# Designing a minibinder against 2-amino-4-hydroxy-6-hydroxymethyldihydropteridine diphosphokinase

The target was 2-amino-4-hydroxy-6-hydroxymethyldihydropteridine diphosphokinase from Paenibacillus.

Target sequence: MNDGEKQSAEVCERAYIGLGSNIGDRERFLTEAVRLLQEHPKICVTGQSALYETDPVGYTDQAPFLNMAIEVTTTLSPEQLLEQLMETERQLGRVRDIRWGPRTIDLDMLIYGDVRRQQPDLILPHPRMHERAFVLIPLIEVLELHHQPQAAPLRAFLERAEGKEGVTLWKKMQ

Starting binder sequence: MRRLTEARRVVAPYQEQIAAAVERGEDVRAVLRRILREYQGLSDEEQDDVYYVIRRYLRLLGIR

Modelled complex:
Amino acid sequence: MNDGEKQSAEVCERAYIGLGSNIGDRERFLTEAVRLLQEHPKICVTGQSALYETDPVGYTDQAPFLNMAIEVTTTLSPEQLLEQLMETERQLGRVRDIRWGPRTIDLDMLIYGDVRRQQPDLILPHPRMHERAFVLIPLIEVLELHHQPQAAPLRAFLERAEGKEGVTLWKKMQ
Amino acid sequence: MRRLTEARRVVAPYQEQIAAAVERGEDVRAVLRRILREYQGLSDEEQDDVYYVIRRYLRLLGIR
Repeated sequence: MNDGEKQSAEVCERAYIGLGSNIGDRERFLTEAVRLLQEHPKICVTGQSALYETDPVGYTDQAPFLNMAIEVTTTLSPEQLLEQLMETERQLGRVRDIRWGPRTIDLDMLIYGDVRRQQPDLILPHPRMHERAFVLIPLIEVLELHHQPQAAPLRAFLERAEGKEGVTLWKKMQ
Repeated sequence: MRRLTEARRVVAPYQEQIAAAVERGEDVRAVLRRILREYQGLSDEEQDDVYYVIRRYLRLLGIR
């Protein structure tokens, strides 16, 4: 049944999102964030890393994070995807009394296809993803699930990244 | 959804000031206070949205 104008294909792009939570039921906030993104009709979650716990290096008064990464496919533009990430963060809330501290959920766009952006509020690839083990470890894992070629050069950055010893496997995904 | 778009619009003119404040080690809260003074009448929820957008921008600048 190949009738009608709605058979025009839009190209799905592959994107990678880093997720973190360091207050409350951290695992529940991460899994709820993934669920909310999957509910969007133009987003399909196609891969998830394990959960990693990371030491609070740099902010000694913060609780440990749980971090993960996901792969999605989407027909949303990078700007539209950013807006969905921001709305998901807002829906899951934050602790109002602890501004500049623990976060219920952080959703950061790391990679969107081959797109480069250098807008003040949207920089792609993410400007800090190469520097930190808590980003690289789950990102490389999810890239390797589907044999994406970006994984190999990122492993070289991981060898030099700070904080590798502070990132431990917390829970494997089923 | 429309509220986050408005918060981003409110913060956009100040993004260079925020980046400069971070680079100099200055208190980013002074920028937030200026925004709140210039947009008098923001509800608590709207102020939280502005604060949230600033926090997201700080993550792009490397502040976890």

All structures and binding outcomes here were computed predictions, and none was measured in an experiment.

## 1. R to W at position 29

Changing R to W at position 29, in the binder's second helix, did not alter predicted affinity. R29 had only grazed the target's W100, and the tryptophan found no lasting contact, so there was probably little to lose. The starting design remained the running best.

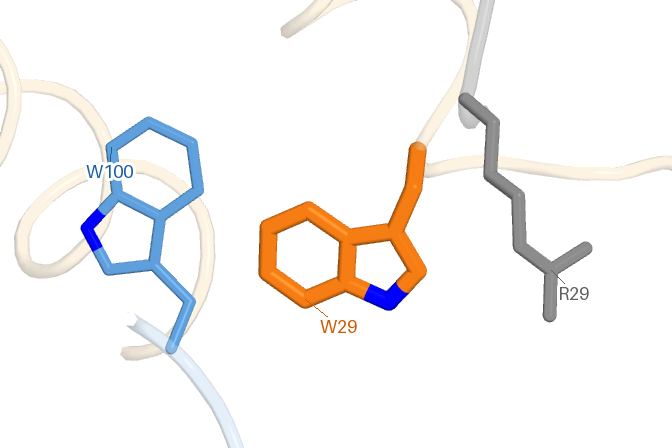
R to W at position 29 near target W100, with the old side chain gray, the new one orange and target residues blue. Dashes in these pictures mark polar contacts in a single prediction; the text goes by what most predictions agree on, which may be fewer bonds.

## 2. R to E at position 59

With R to E at position 59, modelled target engagement was comparable to the running best. On the binder's third helix, R59 had formed salt bridges with the target's E89, D106 and D108. Glutamate gave these up and put a negative charge beside D108. The binder shifted, and among other rearrangements its D49 paired with target R90, while its V53 and R56 met target D121. These contacts may have offset the loss. The change was not kept.

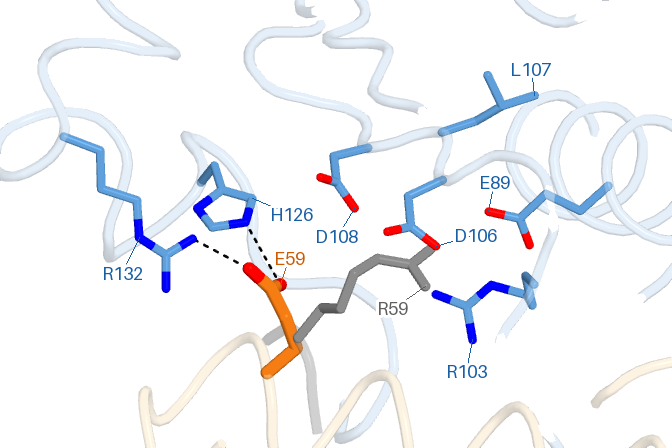
R to E at position 59, with target residues including E89, R103, D106 and D108.

## 3. D to Q at position 48

The variant with D to Q at position 48 was no different from the running best in predicted binding. Binder D48, in the third helix, had paired with the target's R94 and R99, whereas neutral glutamine only brushed R99. Those salt bridges appeared dispensable, although a new hydrogen bond from binder Y51 to the backbone of target G101 may have compensated. D48 stayed.

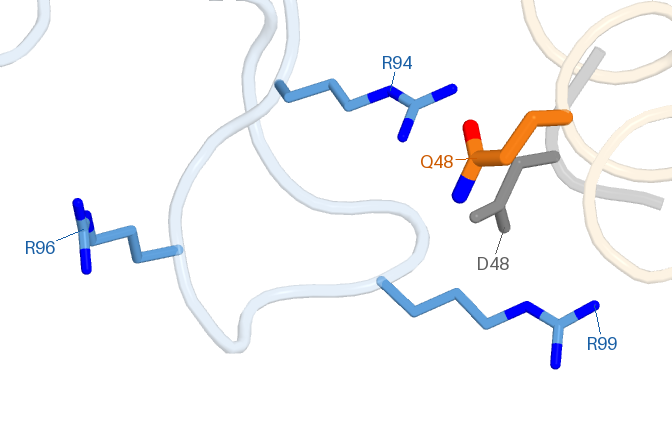
D to Q at position 48, with target R94, R96 and R99.

## 4. L to I at position 60

L to I at position 60 was likely a wash for predicted binding. Near the end of the third helix, binder L60 had rested against the target's D121, H126 and P127. Isoleucine kept D121 and P127 and exchanged H126 for I123, suggesting that a similarly sized aliphatic side chain could do the same job. Leucine was retained.

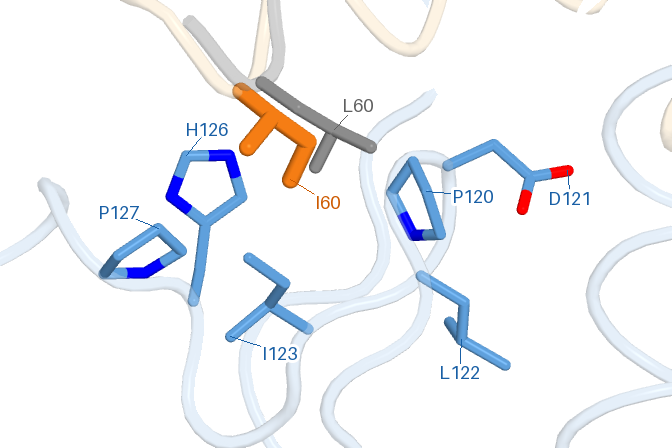
L to I at position 60, with target residues including D121, I123, H126 and P127.

## 5. E to D at position 45, D to E at position 48 and V to A at position 50

The computed outcome for E to D at position 45, D to E at position 48 and V to A at position 50 was a draw with the running best. All lay in the binder's third helix. The shorter acid at 45 switched its salt bridge from target R90 to R94, while the longer acid at 48 only skimmed target R94, R99 and W100. Position 50 had no stable contact either way. Opposing effects could have cancelled, and none of the changes was kept.

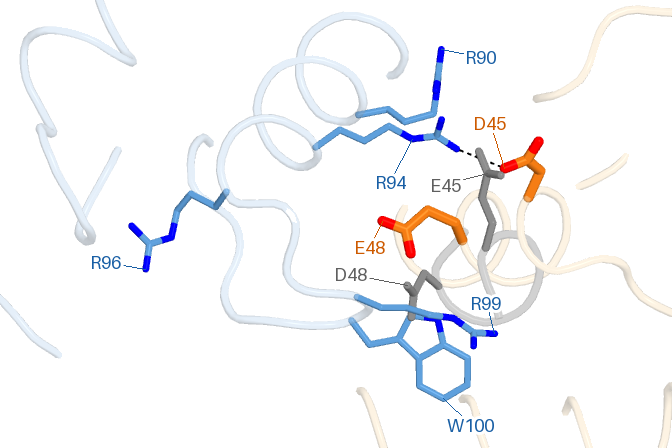
D to E at position 48 and E to D at position 45, with target residues including R90, R94 and R99.

## 6. Q to E at position 15

Where Q was changed to E at position 15, predicted affinity was preserved. Both side chains reached from the binder's first helix to lie against target P120. They are alike in shape, and proline offers no charge for an acid to pair with, which may explain the tie. Q15 stayed.

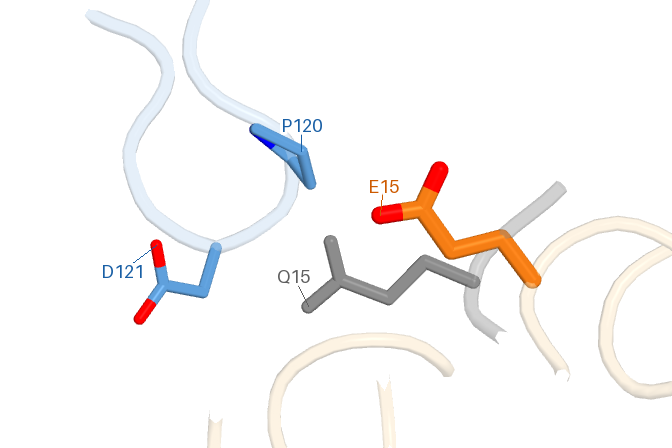
Q to E at position 15, with target P120 and D121.

## 7. L to I at position 58

Within the binder, L to I at position 58 left modelled affinity unchanged. Neither side chain at this third-helix position held a contact with the target. Other contacts moved, including the loss of the bridge from binder D48 to target R94 and of binder R59's packing against target D108, with no evident net effect. The change was dropped.

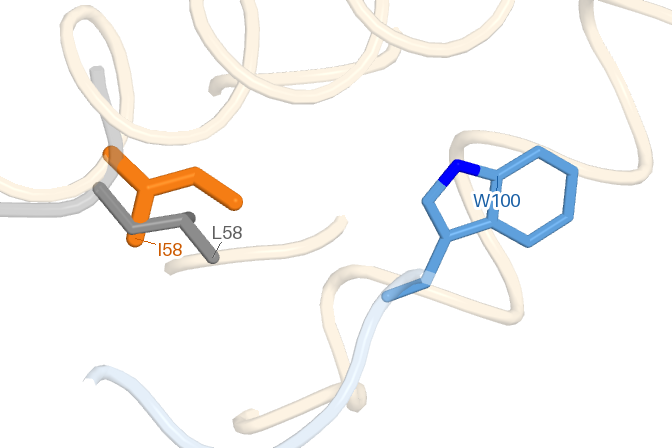
L to I at position 58, with target W100.

## 8. Y to V at position 51

Predicted engagement after Y to V at position 51 matched the running best. Binder Y51, in the third helix, had leaned on target W100 and hydrogen-bonded to its backbone. Valine lacks the hydroxyl for that bond but still lay against W100 and also R99, while binder R55 bonded to the backbone of target G101. The aromatic ring therefore seemed replaceable, though Y51 stayed.

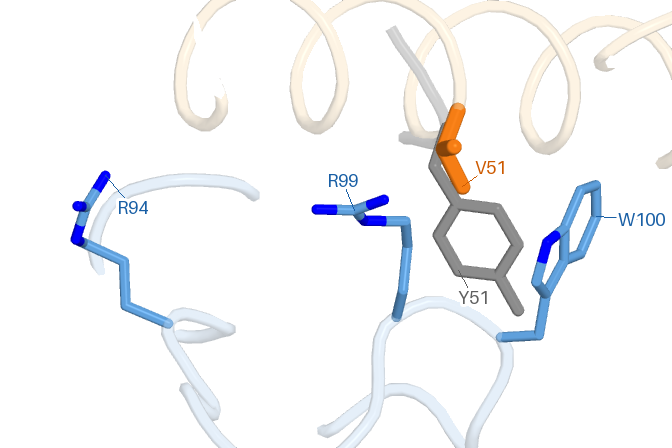
Y to V at position 51, with target R94, R99 and W100.

## 9. L to W at position 60

The design with L to W at position 60 was predicted to bind more weakly than the running best. Tryptophan kept contact with target H126 and P127 and added I123, but lost D121, and binder R59 no longer nestled against target D108. Since isoleucine had been tolerated, the large, rigid ring was probably a poor fit for this target loop. It was discarded.

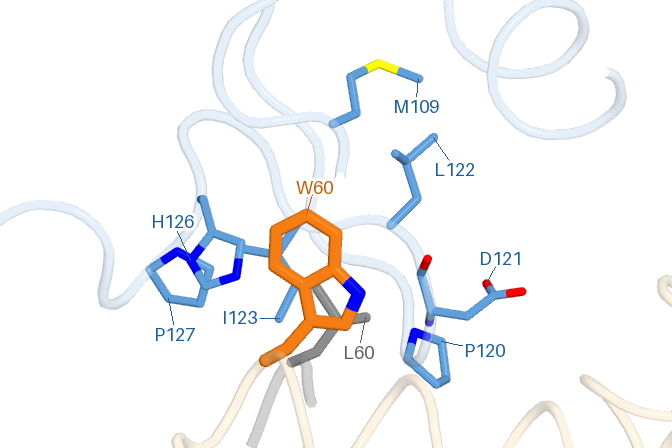
L to W at position 60, with target residues including D121, I123, H126 and P127.

## 10. L to P at position 60

L to P at position 60 was likely a setback for predicted affinity. Leucine's packing against the target loop gave way to glancing contacts with P127 and R128, and binder L61 lost its backbone hydrogen bond to target R128. Proline has little reach and no amide hydrogen, so it plausibly both removed packing and distorted the helix end. L60 stayed.

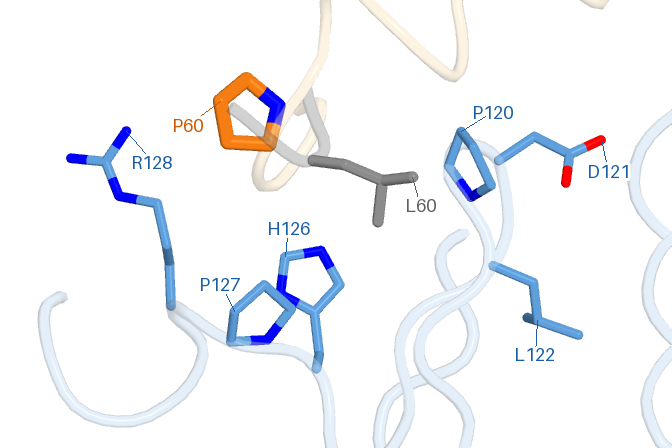
L to P at position 60, with target residues including D121, H126, P127 and R128.

## 11. V to Y at position 28

Against the running best, the computed result of V to Y at position 28 was a wash. Neither residue at this second-helix position engaged the target steadily, so the added bulk apparently went unused. A salt bridge appeared between binder D49 and target R90 without evident benefit, and the change was not kept.

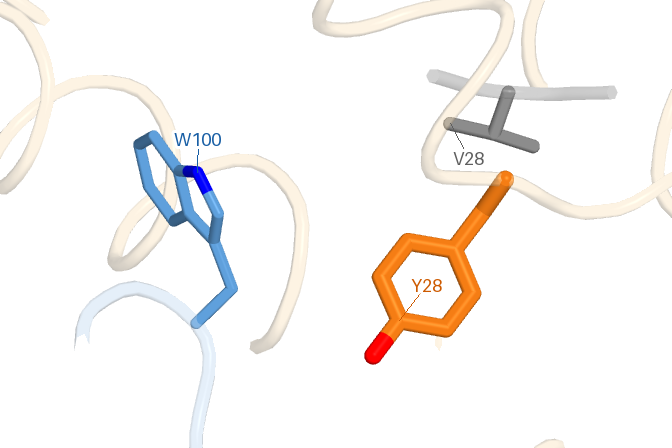
V to Y at position 28, with target W100.

## 12. D to W at position 48

With D changed to W at position 48, expected affinity held steady. The salt bridges to target R94 and R99 were replaced by tryptophan lying against R99, as aromatic rings often do with arginine, and binder D49 paired with target R90. Position 48 again seemed not to require a charge. The starting design was still the running best.

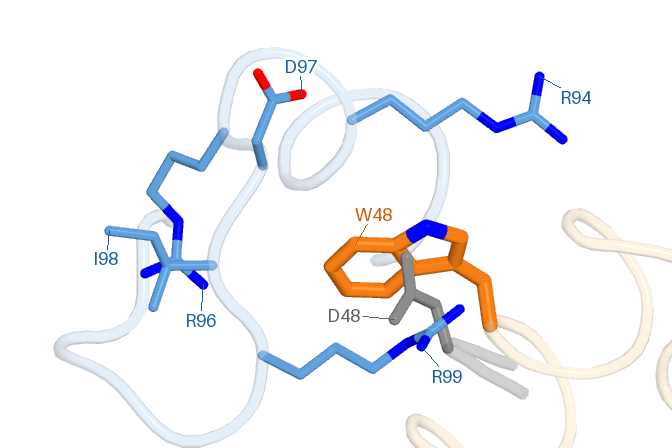
D to W at position 48, with target residues including R94 and R99.

## 13. L to F at position 4

Changing L to F at position 4 greatly increased the binder's predicted affinity. In the binder's N-terminal loop, L4 had contacted M86 and E87 on a target helix, while phenylalanine settled against M86 alone. Aromatic rings pair well with methionine's polarizable sulfur, which may have improved the fit.

Farther away, binder L60 gained packing with target I123 and a backbone hydrogen bond to R128, while binder Y51 lost its bond to the backbone of target W100. Better overall seating may thus have contributed, though the contacts did not fully explain so large a gain. This design became the running best.

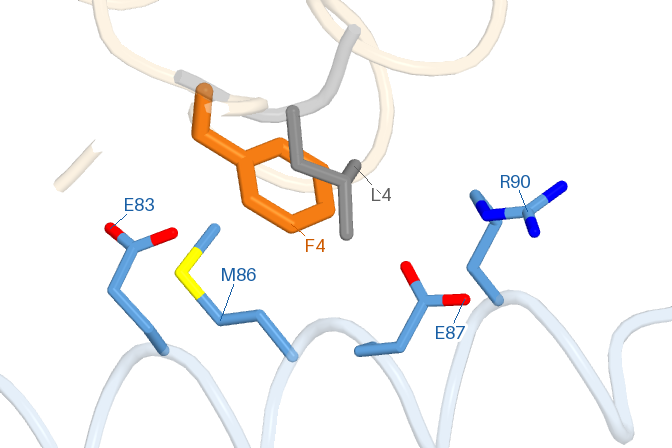
L to F at position 4, with target E83, M86, E87 and R90.

## 14. Y to I at position 52

Y to I at position 52 improved modelled engagement relative to the running best. In the third helix, binder Y52 had lain against target E89 and R90. Isoleucine contacted M86, R90 and R103, so a compact hydrophobic group perhaps better suited the methionine and the arginines' aliphatic stems. Binder R8 also met target M86, binder D44 paired with target R99, and binder R55 no longer sat near the like-charged target R103. I52 was carried forward with F4.

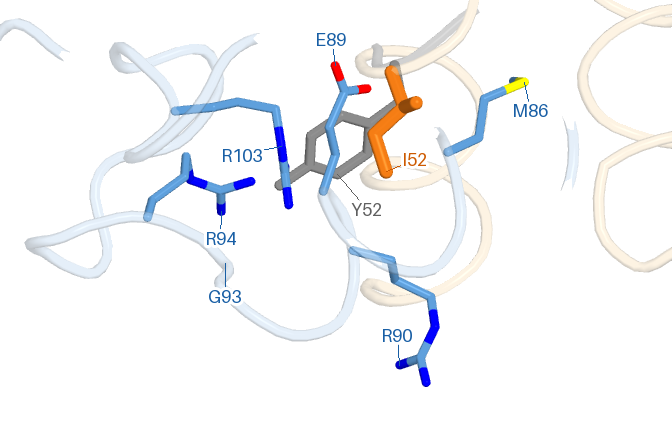
Y to I at position 52, with target residues including M86, E89, R90 and R103.

## 15. D to E at position 48

The variant with D to E at position 48 was predicted to bind about as well as the running best. Binder D48 had a salt bridge to target R94 in this background, while glutamate made only faint contact with target G93, R94, R99 and W100. As before, the bridge seemed to add little. The change was not adopted.

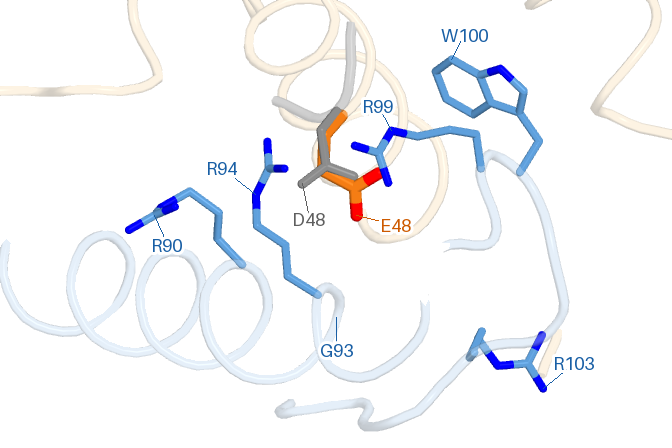
D to E at position 48, with target residues including G93, R94, R99 and W100.

## 16. Q to Y at position 15

Q to Y at position 15 was likely neutral for computed affinity. In the running best, binder Q15 only just reached target P120, and tyrosine made fuller contact. Aromatic rings often stack well on proline, but this contact was perhaps too peripheral to matter. Q15 remained.

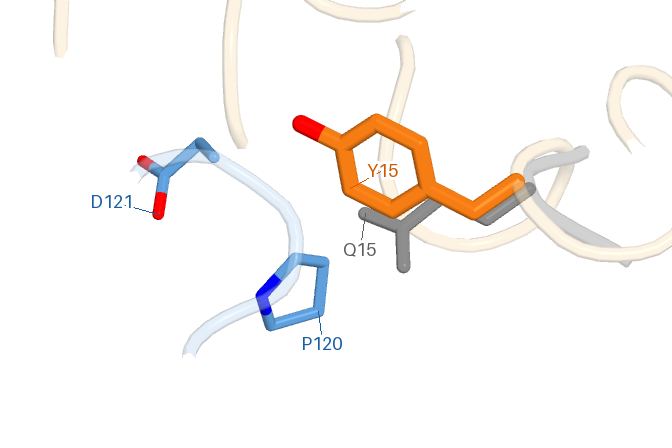
Q to Y at position 15, with target P120 and D121.

## 17. R to S at position 3, Y to F at position 39 and R to H at position 56

The predicted outcome for R to S at position 3, Y to F at position 39 and R to H at position 56 was a gain over the running best. In the N-terminal loop, binder R3 had pressed against the like-charged target R90. Serine only grazed target E83 and R90, possibly easing repulsion. The backbones of binder R2 and F4 gained hydrogen bonds to target R90 and E83, respectively, although R2 now brought its own positive charge near R90. Position 39, in the second helix, had no lasting contact before or after.

In the third helix, binder R56 had contacted target L82 and M86, bridged to E89 and D108, and bonded to the L107 backbone. The smaller histidine kept M86 and hydrogen-bonded to E89. Binder R8 also lost its bridge to target E83 and its packing against M86 and D121. No single change could be credited, and all three entered the running best.

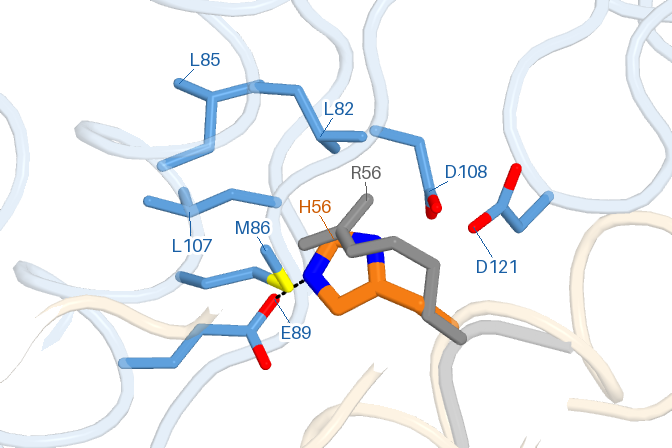
R to H at position 56, with target residues including L82, M86, E89, L107 and D108.

## 18. Q to F at position 15

Where Q became F at position 15, modelled affinity was maintained. Phenylalanine sat against target P120 and D121, which glutamine had only brushed. As with tyrosine, more contact here brought no evident advantage, and the change was not kept.

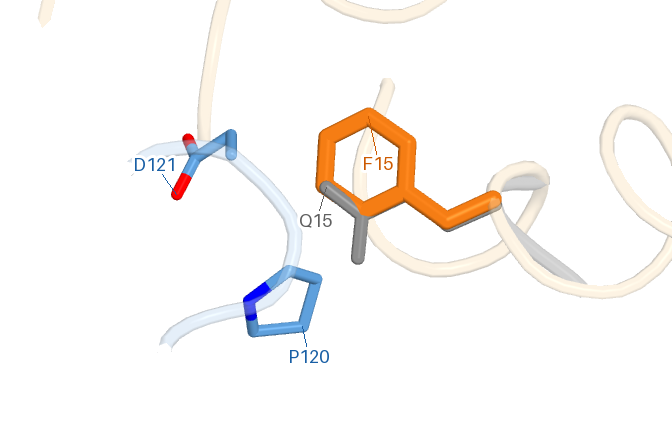
Q to F at position 15, with target P120 and D121.

## What the predictions favored

The overall best was design 17, with a confidently modelled interface and far better predicted binding than the start. It carried S3, F4, F39, I52 and H56.

Final binder sequence: MRSFTEARRVVAPYQEQIAAAVERGEDVRAVLRRILREFQGLSDEEQDDVYIVIRHYLRLLGIR

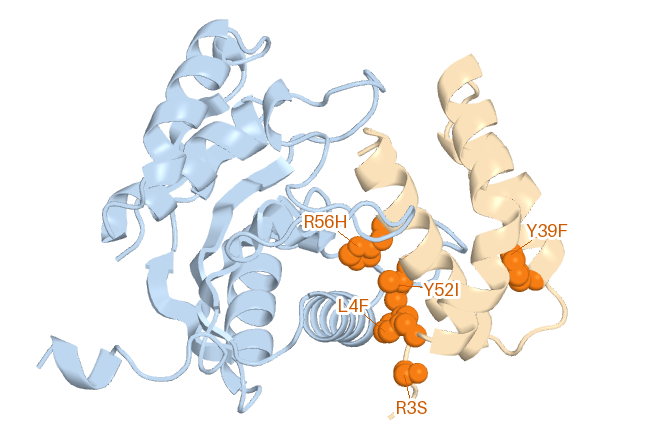
The whole final complex, with the target pale blue, the binder pale orange and side chains that differ from the start as orange spheres.

The predictions favored covering target M86 with an aromatic ring at binder position 4 and a compact hydrophobic side chain at 52. Histidine at 56 and serine at 3 suited the same target helix, but were tested only together and alongside F39. Binder position 60 needed a medium aliphatic side chain against the target loop from D121 to P127, with the nearby binder backbone bonding to target R128 and R132.

Binder R59 met the target's acidic E89, D106 and D108, binder Y51 lay on target W100, and binder D44, D48 and D49 paired with target arginines. Of these, positions 48, 51 and 59 were varied and tolerated substitution, though charge reversal at 59 shifted the binder. Binder R64 contacted target F65, N67 and F134 but was never varied.

The predictions argued against tryptophan or proline at binder position 60, and offered no reward for aromatic bulk at positions 15, 28, 29 or 48.